Substitutions in an antibody Fv against a DUF86 domain-containing protein

The target was a DUF86 domain-containing protein from Bacillota.

Target sequence: MTGKDRIILQKISTYIDDVIQYIDGFSFENFMADKKTISASAFSVSQIGELAKEISRDTQEKHDHIPWKSIRGMRNKIVHDYENIDLAVLWGTITKSLPELARQINAVLYQEIEEINILDDEEATKSER

Starting Fv: VH: QVQLQESGPGLVKPSETLSLTCTVSGFSDLSNEWHWVRQAPGKGLEWLGVISYFGIMNYNTPFTSRLTISVDTSKNQFSLKLSSVTAADTAVYYCARAREGALAHWGQGTLVTVSS VL: EIVLTQSPDFQSVTPKEKVTITCRASQSVRTDLHWYQQKPDQSPKLLIKHASTLQSGIPSRFSGSGSGTDFTLTINSLEAEDAATYYCQQTYSSNDTFGQGTKLEIK

Backbone model:
């Protein structure tokens, strides 16, 4: 995984955390009535999709359990045109789907950090000789 | 080995809802992406949409108003509903599993005829 | 929408000949193009992914090449069992699309 890919994954994780926080304590009824929160949420979901397009193929192949195609295109089901946001799908994405996606992205980030630590430990062991 | 099998009614009346289920067996990893593709008799392949096992979905643009794809992880099943069908929706319907975007595993397909 | 145009639509071929099928995309799909074989009354079968990667269990007479907008599927010594319809698919955009298909028949 490249340094660019790692930064993109970190940004995706941040957008997910942000949108989950935006709706913290909301009911679906309250969410449907809050135009500012709807707009911020739709923007964040759209940005997650755009960022996923920038991940290298090598990283996508290494972590093919992550639904890269679905993530890149999820805006298409949510935002039909500038006047229409499918609020039920947006709400379901944030409350039911994005928490699992965050877990998967963070697991990839943790796995890459663990691999770096193994290499550093091997280098330190050589140095002790 | 992954196996996929489509099931559902073979005949649907115009204006009603076509409903299909894809049952996945031989593999329990549901982190992959699951597609629906159809083929009208004598015609080419048409992509309908994709869903992840935790519900992130993307539909082919002409179908966004009529199509619903869903997942039931407890049954290893993915479902398709297509509303307001016409004769143009007569096709063989396939479910498929993607690896790196490519559709590596296909069900055997089920013919759905839309007729009065 | 990215349109994939295959050529030819149909070809009648003699066994052991070299067959070339092309797929042209209306805009660049990089290497996110895949080839499928479909025999009568069967499901499609993945032959080649990412333009050139031959799938396990596919005979080595099949090969793929290209990037961007122009792609080629080649069958270097056609066998009778290769009579089928062949499709290209792009997965670069959010909407997947297929080419219209190329039907090969054996003389």
């Amino acid at each position: 995984m490249t340094g660019k890919d790692r930064i993109i994954l970190q940004k995706i994780s941040t957008y997910i955390d942000d949108v989950i926080q935006y709706i913290d304590g909301f009911s679906f009824e309250n969410f449907m009535a809050d135009k500012k929160t709807i707009s911020a949420s739709a923007f964040s979901v759209s940005q997650i999709g755009e960022l996923a397009k920038e991940i290298s193929r090598d990283t996508q192949e290494k972590h093919d359990h992550i639904p890269w195609k679905s993530i890149r295109g999820m805006r298409n089901k949510i935002v039909h045109d500038y006047e229409n946001i499918d609020l039920a799908v947006l709400w379901g994405t944030i409350t039911k789907s994005l928490p699992e996606l965050a877990r998967q992205i963070n697991a990839v980030l943790y796995q890459e950090i663990e691999e770096i630590n193994i290499l550093d430990d091997e280098e330190a062991t050589k140095s002790e000789r | 080995q992954v196996q996929l099998q489509e099931s559902g009614p073979g005949l649907v009346k115009p204006s009603e809802t076509l409903s299909l289920t894809c049952t996945v067996s031989g593999f329990s990893d549901l982190s992959n992406e699951w597609h629906w593709v159809r083929q009208a008799p004598g015609k080419g392949l048409e992509w309908l949409g994709v869903i992840s096992y935790f519900g992130i979905m993307n539909y082919n643009t002409p179908f966004t108003s009529r199509l619903t794809i869903s997942v039931d992880t407890s049954k290893n099943q993915f479902s398709l509903k297509l509303s307001s069908v016409t004769a143009a929706d007569t096709a063989v319907y396939y479910c498929a599993r993607a690896r790196e975007g490519a559709l590596a595993h296909w069900g055997q397909g089920t013919l759905v005829t839309v007729s009065s | 929408e990215i349109v994939l145009t295959q050529s030819p639509d149909f070809q009648s071929v003699t066994p052991k000949e070299k067959v070339t099928i092309t797929c042209r995309a209306s805009q660049s799909v990089r290497t996110d193009l895949h080839w499928y074989q479909q025999k009568p009354d069967q499901s499609p079968k993945l032959l080649i992914k990412h333009a050139s990667t031959l799938q396990s269990g596919i005979p080595s007479r099949f090969s793929g090449s290209g990037s961007g907008t122009d792609f080629t599927l080649t069958i270097n010594s056609l066998e009778a069992e290769d009579a089928a319809t062949y499709y290209c698919q792009q997965t670069y955009s959010s909407n997947d699309t297929f080419g219209q298909g190329t039907k090969l028949e054996i003389k």

None of these antibodies was made or assayed, so every structure and binding effect below is a prediction.

Round 1 tried heavy N32D in CDR-H1 (numbering is sequential along each chain). Predicted affinity for the target was maintained. Heavy Asn32 had only grazed target Asp64, and the aspartate found no steady partner, while neighbouring heavy Glu33 lost a hydrogen bond to the backbone of target Lys69. The starting design remained the running best.

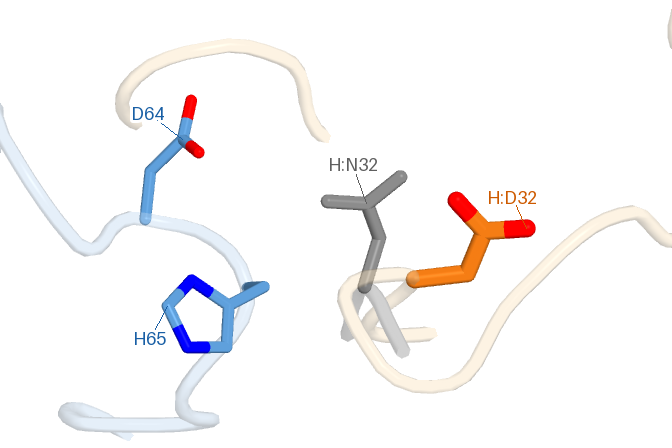
Heavy N32D near target Asp64 and His65, with the old side chain in gray, the new one in orange and target residues in blue. Each close-up shows one of several predicted models, with close polar atoms joined by dashes; a bond that most other predictions lack is treated as absent in the text.

Round 2 was the light S94D mutant, and modelled binding was enhanced. Light Ser94, in CDR-L3, had lain loosely against a basic patch that includes target Lys53, Lys69 and Arg72. The aspartate formed a salt bridge with target Lys53 and packed against Gly73, and the backbone of light Tyr92 gained a hydrogen bond to target Arg72. A longer polar side chain probably engaged a surface that serine could hardly reach. This substitution was carried forward.

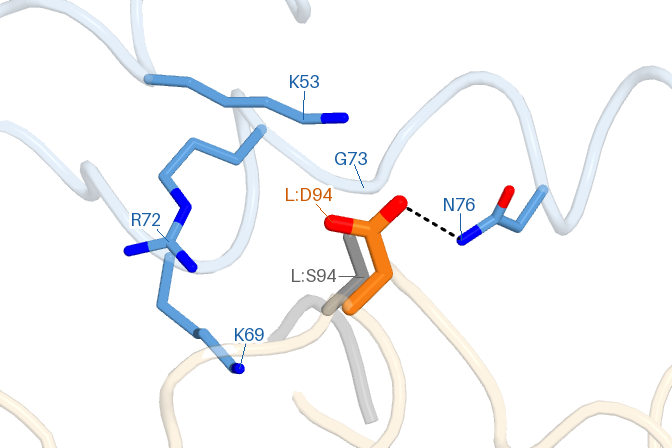
Light S94D with target Lys53, Lys69, Arg72, Gly73 and Asn76.

In round 3, the computed affinity of light T91G/D94S came out behind the running best. Glycine at light 91 kept the backbone hydrogen bond to target Lys69, but restoring light Ser94 gave up the contacts with target Lys53 and Gly73. Light Tyr92 also lost its bond to target Arg72, and heavy Glu100 came away from target Glu61. Undoing the previous gain is the simplest explanation, although the glycine was never tested alone. Neither change was kept.

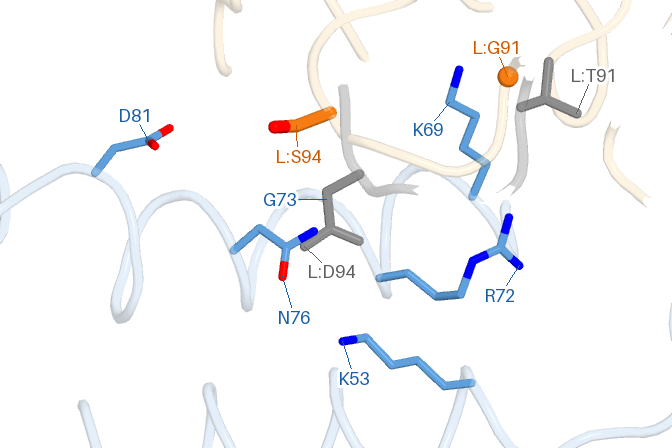
Light T91G/D94S with target Lys53, Lys69, Arg72, Gly73, Asn76 and Asp81.

Round 4 tried heavy S31L in CDR-H1. Predicted affinity worsened sharply. The serine had rested against target His65, whereas the leucine lay against target Pro67, Glu100 and Gln104. Heavy Glu100 picked up a contact with target Asp64, and light Tyr92 lost its bond to target Arg72. The bulkier residue may have seated the loops less well, pressing two acidic residues together. Serine stayed.

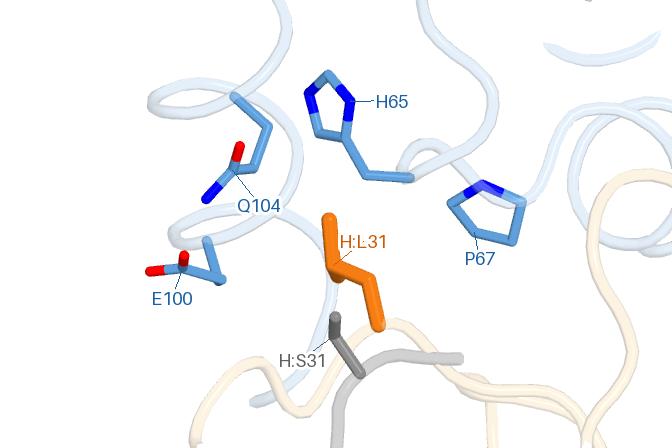
Heavy S31L with target His65, Pro67, Glu100 and Gln104, the old binder overlaid on the new pose.

Round 5 was the heavy N32G mutant, and expected binding was enhanced. The asparagine had brushed target Asp64, and the glycine only brushed Asp64 and His65, so the contacts do not explain the gain. Glycine allows backbone angles that other residues disfavor, which may have suited this loop. The variant became the running best.

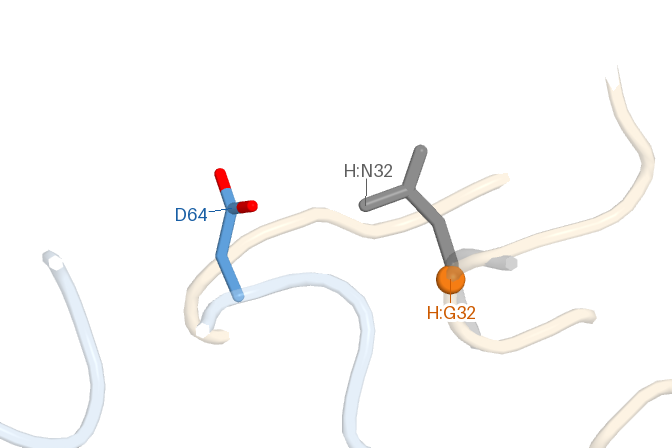
Heavy N32G beside target Asp64.

In round 6, the modelled affinity of heavy E33D came out ahead of the running best. The glutamate had packed against target Pro67 and Lys69, hydrogen bonding to the backbone of Lys69 and Ser70 and to the Ser70 side chain. Aspartate kept all of this and also bonded to the backbone of target Trp68. Nearby, heavy Gly32 gained a main-chain hydrogen bond with target His65, heavy Val50 met target Lys69, and the heavy Ser52 backbone bonded to target Ser70, although some contacts with target Ile71, Asn76 and Lys77 were lost.

Target Trp68 to Ser70 begin a helix, where exposed backbone NH groups make good partners for a carboxylate. The shorter acid probably capped that helix end while drawing CDR-H1 closer. It was carried forward.

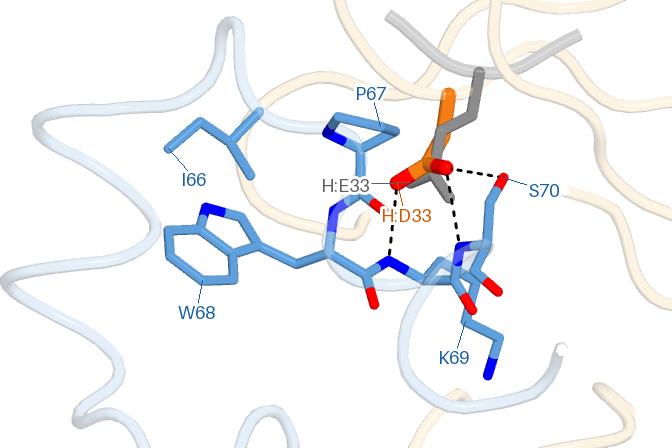
Heavy E33D with target Ile66, Pro67, Trp68, Lys69 and Ser70.

Round 7 tried heavy S52Y in CDR-H2. Computed affinity worsened greatly. The serine had sat against target Pro67, with its backbone bonded to target Ser70. The tyrosine variant could not be placed reliably, so its contacts are unknown, but there may be no room for a ring here. The substitution was dropped.

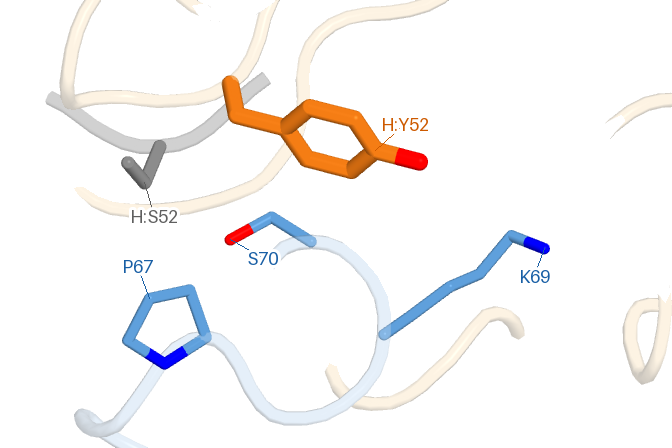
Heavy S52Y with target Pro67, Lys69 and Ser70.

Round 8 was the heavy Y53N/light D96E mutant, and predicted binding was preserved. Heavy Tyr53 had lain against target Glu100 and hydrogen bonded to it and to Gln104, while the asparagine made no lasting contact. In CDR-L3, glutamate kept the aspartate's salt bridge to target Lys69 and added some packing against it. The changes could each have been neutral or could have cancelled out, and neither was kept.

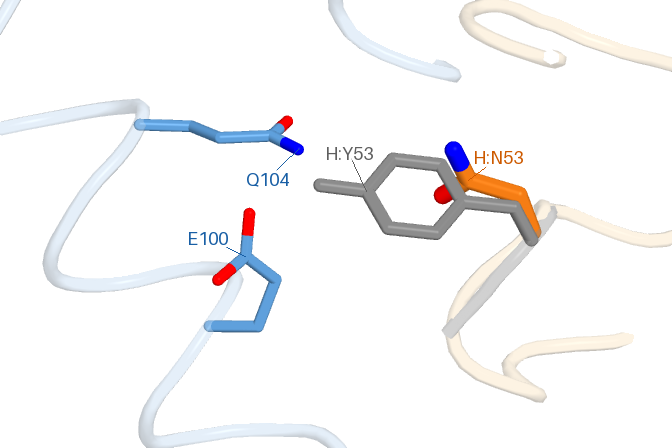
Heavy Y53N with target Glu100 and Gln104.

In round 9, the expected affinity of heavy V50T came out far behind the running best. The valine, in CDR-H2, had packed against target Lys69. Threonine touched both Lys69 and Ser70 and hydrogen bonded to the latter, but the bonds from heavy Ser52 to target Ser70 and from light Asp94 to target Asn76 disappeared. Since valine and threonine are similar in shape, the likely cost was burying a hydroxyl that competed with existing hydrogen bonds. Valine was retained.

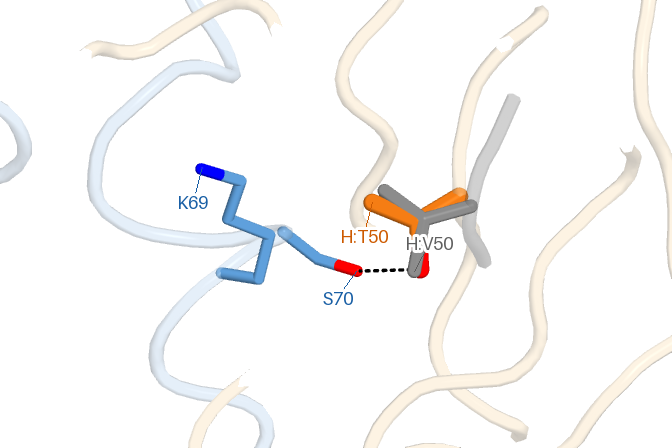
Heavy V50T with target Lys69 and Ser70.

Round 10 tried heavy G32N/R99K. Modelled affinity worsened by a wide margin. In CDR-H3, the lysine formed a salt bridge with target Asp64, which the arginine had only skimmed in this comparison. However, heavy Asn32 lost the glycine's main-chain bond to target His65, the Fv shifted, and heavy Asp33 let go of target Pro67 and the backbone of Trp68 and Lys69. Disturbing the helix cap plausibly outweighed the salt bridge and some new CDR-H2 packing, though the two substitutions cannot be separated here. Both were dropped.

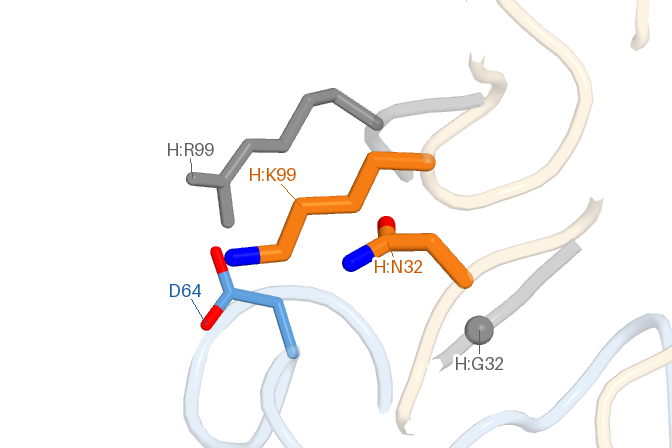
Heavy G32N/R99K near target Asp64, the old binder overlaid on the new pose.

Round 11 was the heavy E100K/light Y92Q mutant, and computed binding was enhanced. Heavy Glu100, in CDR-H3, had held its negative charge close to target Glu61. Lysine removed that repulsion while keeping the packing against Glu61 and the backbone hydrogen bond to target Asp64. Light Gln92 made the same backbone bond to target Arg72 as the tyrosine had. Charge relief is a reasonable inference, but neither substitution was tested alone. Both were carried forward.

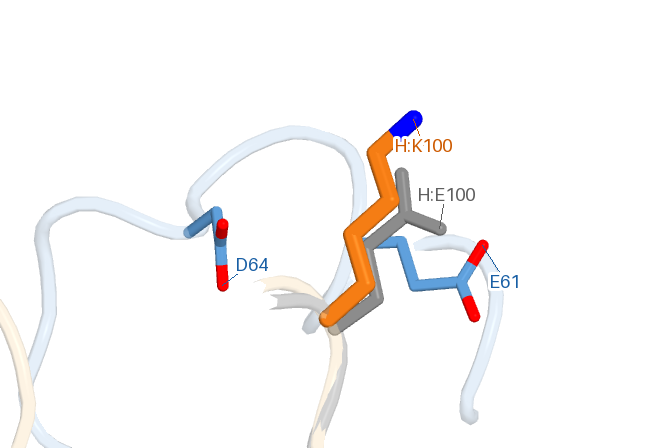
Heavy E100K with target Glu61 and Asp64.

In round 12, the predicted affinity of heavy Y53N alone came out even with the running best. The tyrosine's contacts with target Glu100 and Gln104 vanished again, while heavy Arg99 gained a hydrogen bond to the backbone of target Asp64. Together with round 8, this suggests that the tyrosine's bonds were worth little, perhaps because water can replace them. The running best was unchanged.

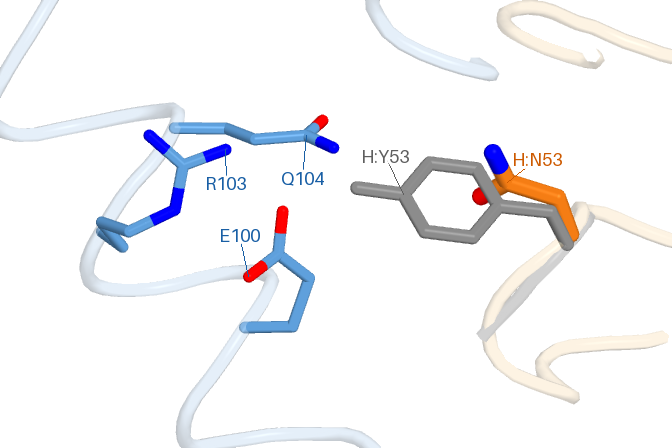
Heavy Y53N with target Glu100, Arg103 and Gln104.

Round 13 tried heavy S52L/K100N. Expected affinity worsened severely. The leucine lost the serine's hold on target Pro67 and scarcely reached Ser70. The asparagine left target Glu61, packed against Trp68 and bonded to the backbone of Asp64, Ile66, Trp68 and Lys69. The Fv shifted, with heavy Tyr53 and Phe54 gaining contacts while CDR-H1 lost its own with target His65 and Pro67. Bulk at heavy 52 is the suspect, given round 7, but the asparagine may have contributed. Neither was kept.

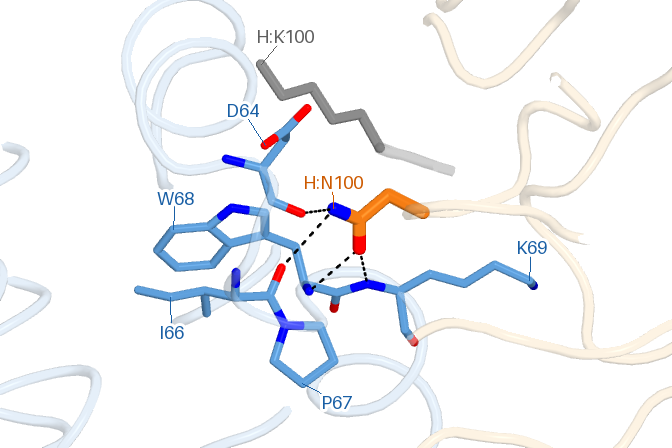
Heavy K100N with target Asp64, Ile66, Pro67, Trp68 and Lys69, the old binder overlaid on the new pose.

Round 14 was the heavy F54S mutant, and modelled binding was preserved. The phenylalanine, in CDR-H2, had lain across target Pro67, Ser97, Glu100, Leu101 and Gln104. Serine kept only the packing against Ser97 and Glu100 and the backbone hydrogen bond to Ser97. Heavy Tyr53 lost its bond to target Gln104, and light His50 gained one to target Glu61. The ring apparently mattered less than its broad footprint suggested. The running best stood.

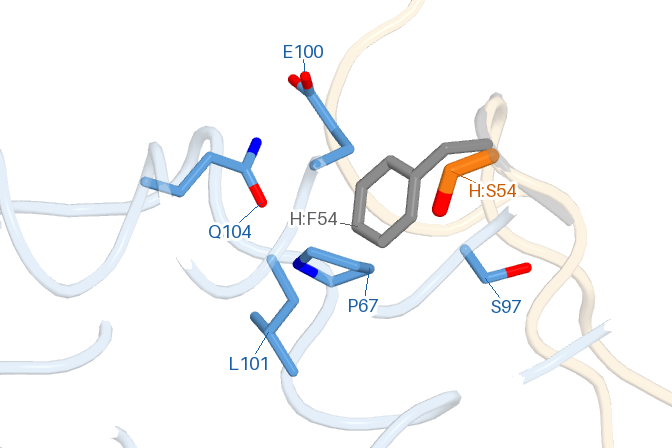
Heavy F54S with target Pro67, Ser97, Glu100, Leu101 and Gln104.

In round 15, the computed affinity of heavy F54Q/light D94N came out level with the running best. The glutamine gave up target Pro67 and Leu101, kept the backbone bond to Ser97, and bonded to Gln104 as heavy Tyr53 released it. Light Asn94 lost the aspartate's salt bridges, by then to both target Lys53 and Arg72, but hydrogen bonded to Arg72 and stayed against Gly73. Unless the glutamine masked a loss, a neutral polar group of similar size could serve at light 94. Neither change was adopted.

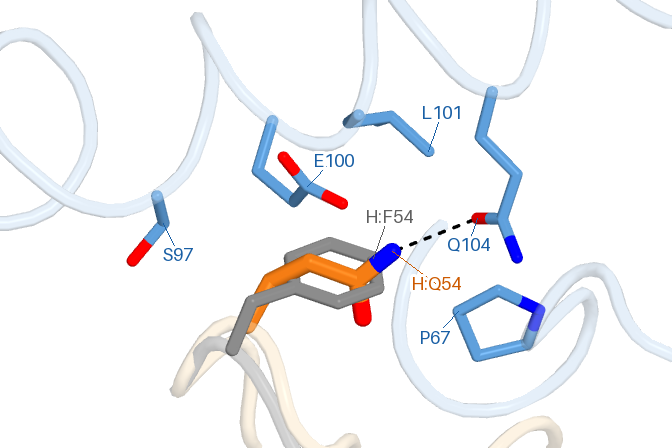
Heavy F54Q with target Pro67, Ser97, Glu100, Leu101 and Gln104.

The best design overall was the one from round 11, carrying heavy N32G/E33D/E100K and light Y92Q/S94D. It was predicted to bind far better than the start, with a confidently modelled interface.

Final Fv: VH: QVQLQESGPGLVKPSETLSLTCTVSGFSDLSGDWHWVRQAPGKGLEWLGVISYFGIMNYNTPFTSRLTISVDTSKNQFSLKLSSVTAADTAVYYCARARKGALAHWGQGTLVTVSS VL: EIVLTQSPDFQSVTPKEKVTITCRASQSVRTDLHWYQQKPDQSPKLLIKHASTLQSGIPSRFSGSGSGTDFTLTINSLEAEDAATYYCQQTQSDNDTFGQGTKLEIK

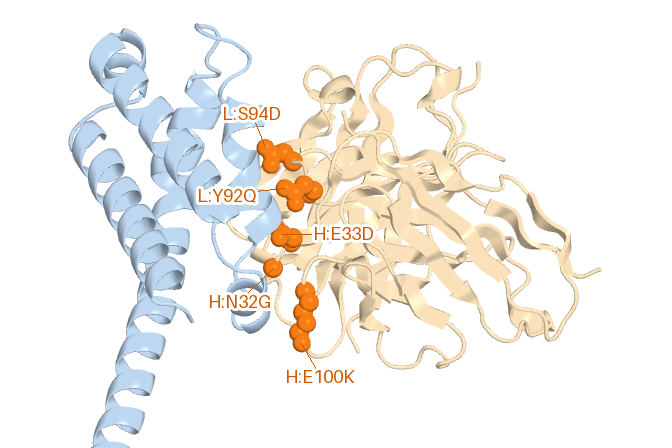
The whole final complex, with the target in pale blue, the binder in pale orange and side chains that differ from the start as orange spheres.

For this target, the predictions favor a close fit around target His65 to Ser70. That means serine at heavy 31, glycine at heavy 32, aspartate capping the helix from heavy 33, nonpolar valine at heavy 50 and a small residue at heavy 52. They also favor aspartate, or perhaps asparagine, at light 94 by target Lys53 and Arg72, and every variant kept an acid at light 96, the partner of target Lys69. Lysine at heavy 100, beside target Glu61, was favored in combination with light Gln92. Heavy 53 and 54 tolerated smaller polar residues.

The changes to avoid are added bulk at heavy 31 or 52, a hydroxyl at heavy 50, and anything that pulls CDR-H1 off the target. Several such variants made new contacts and were still predicted to bind far more weakly.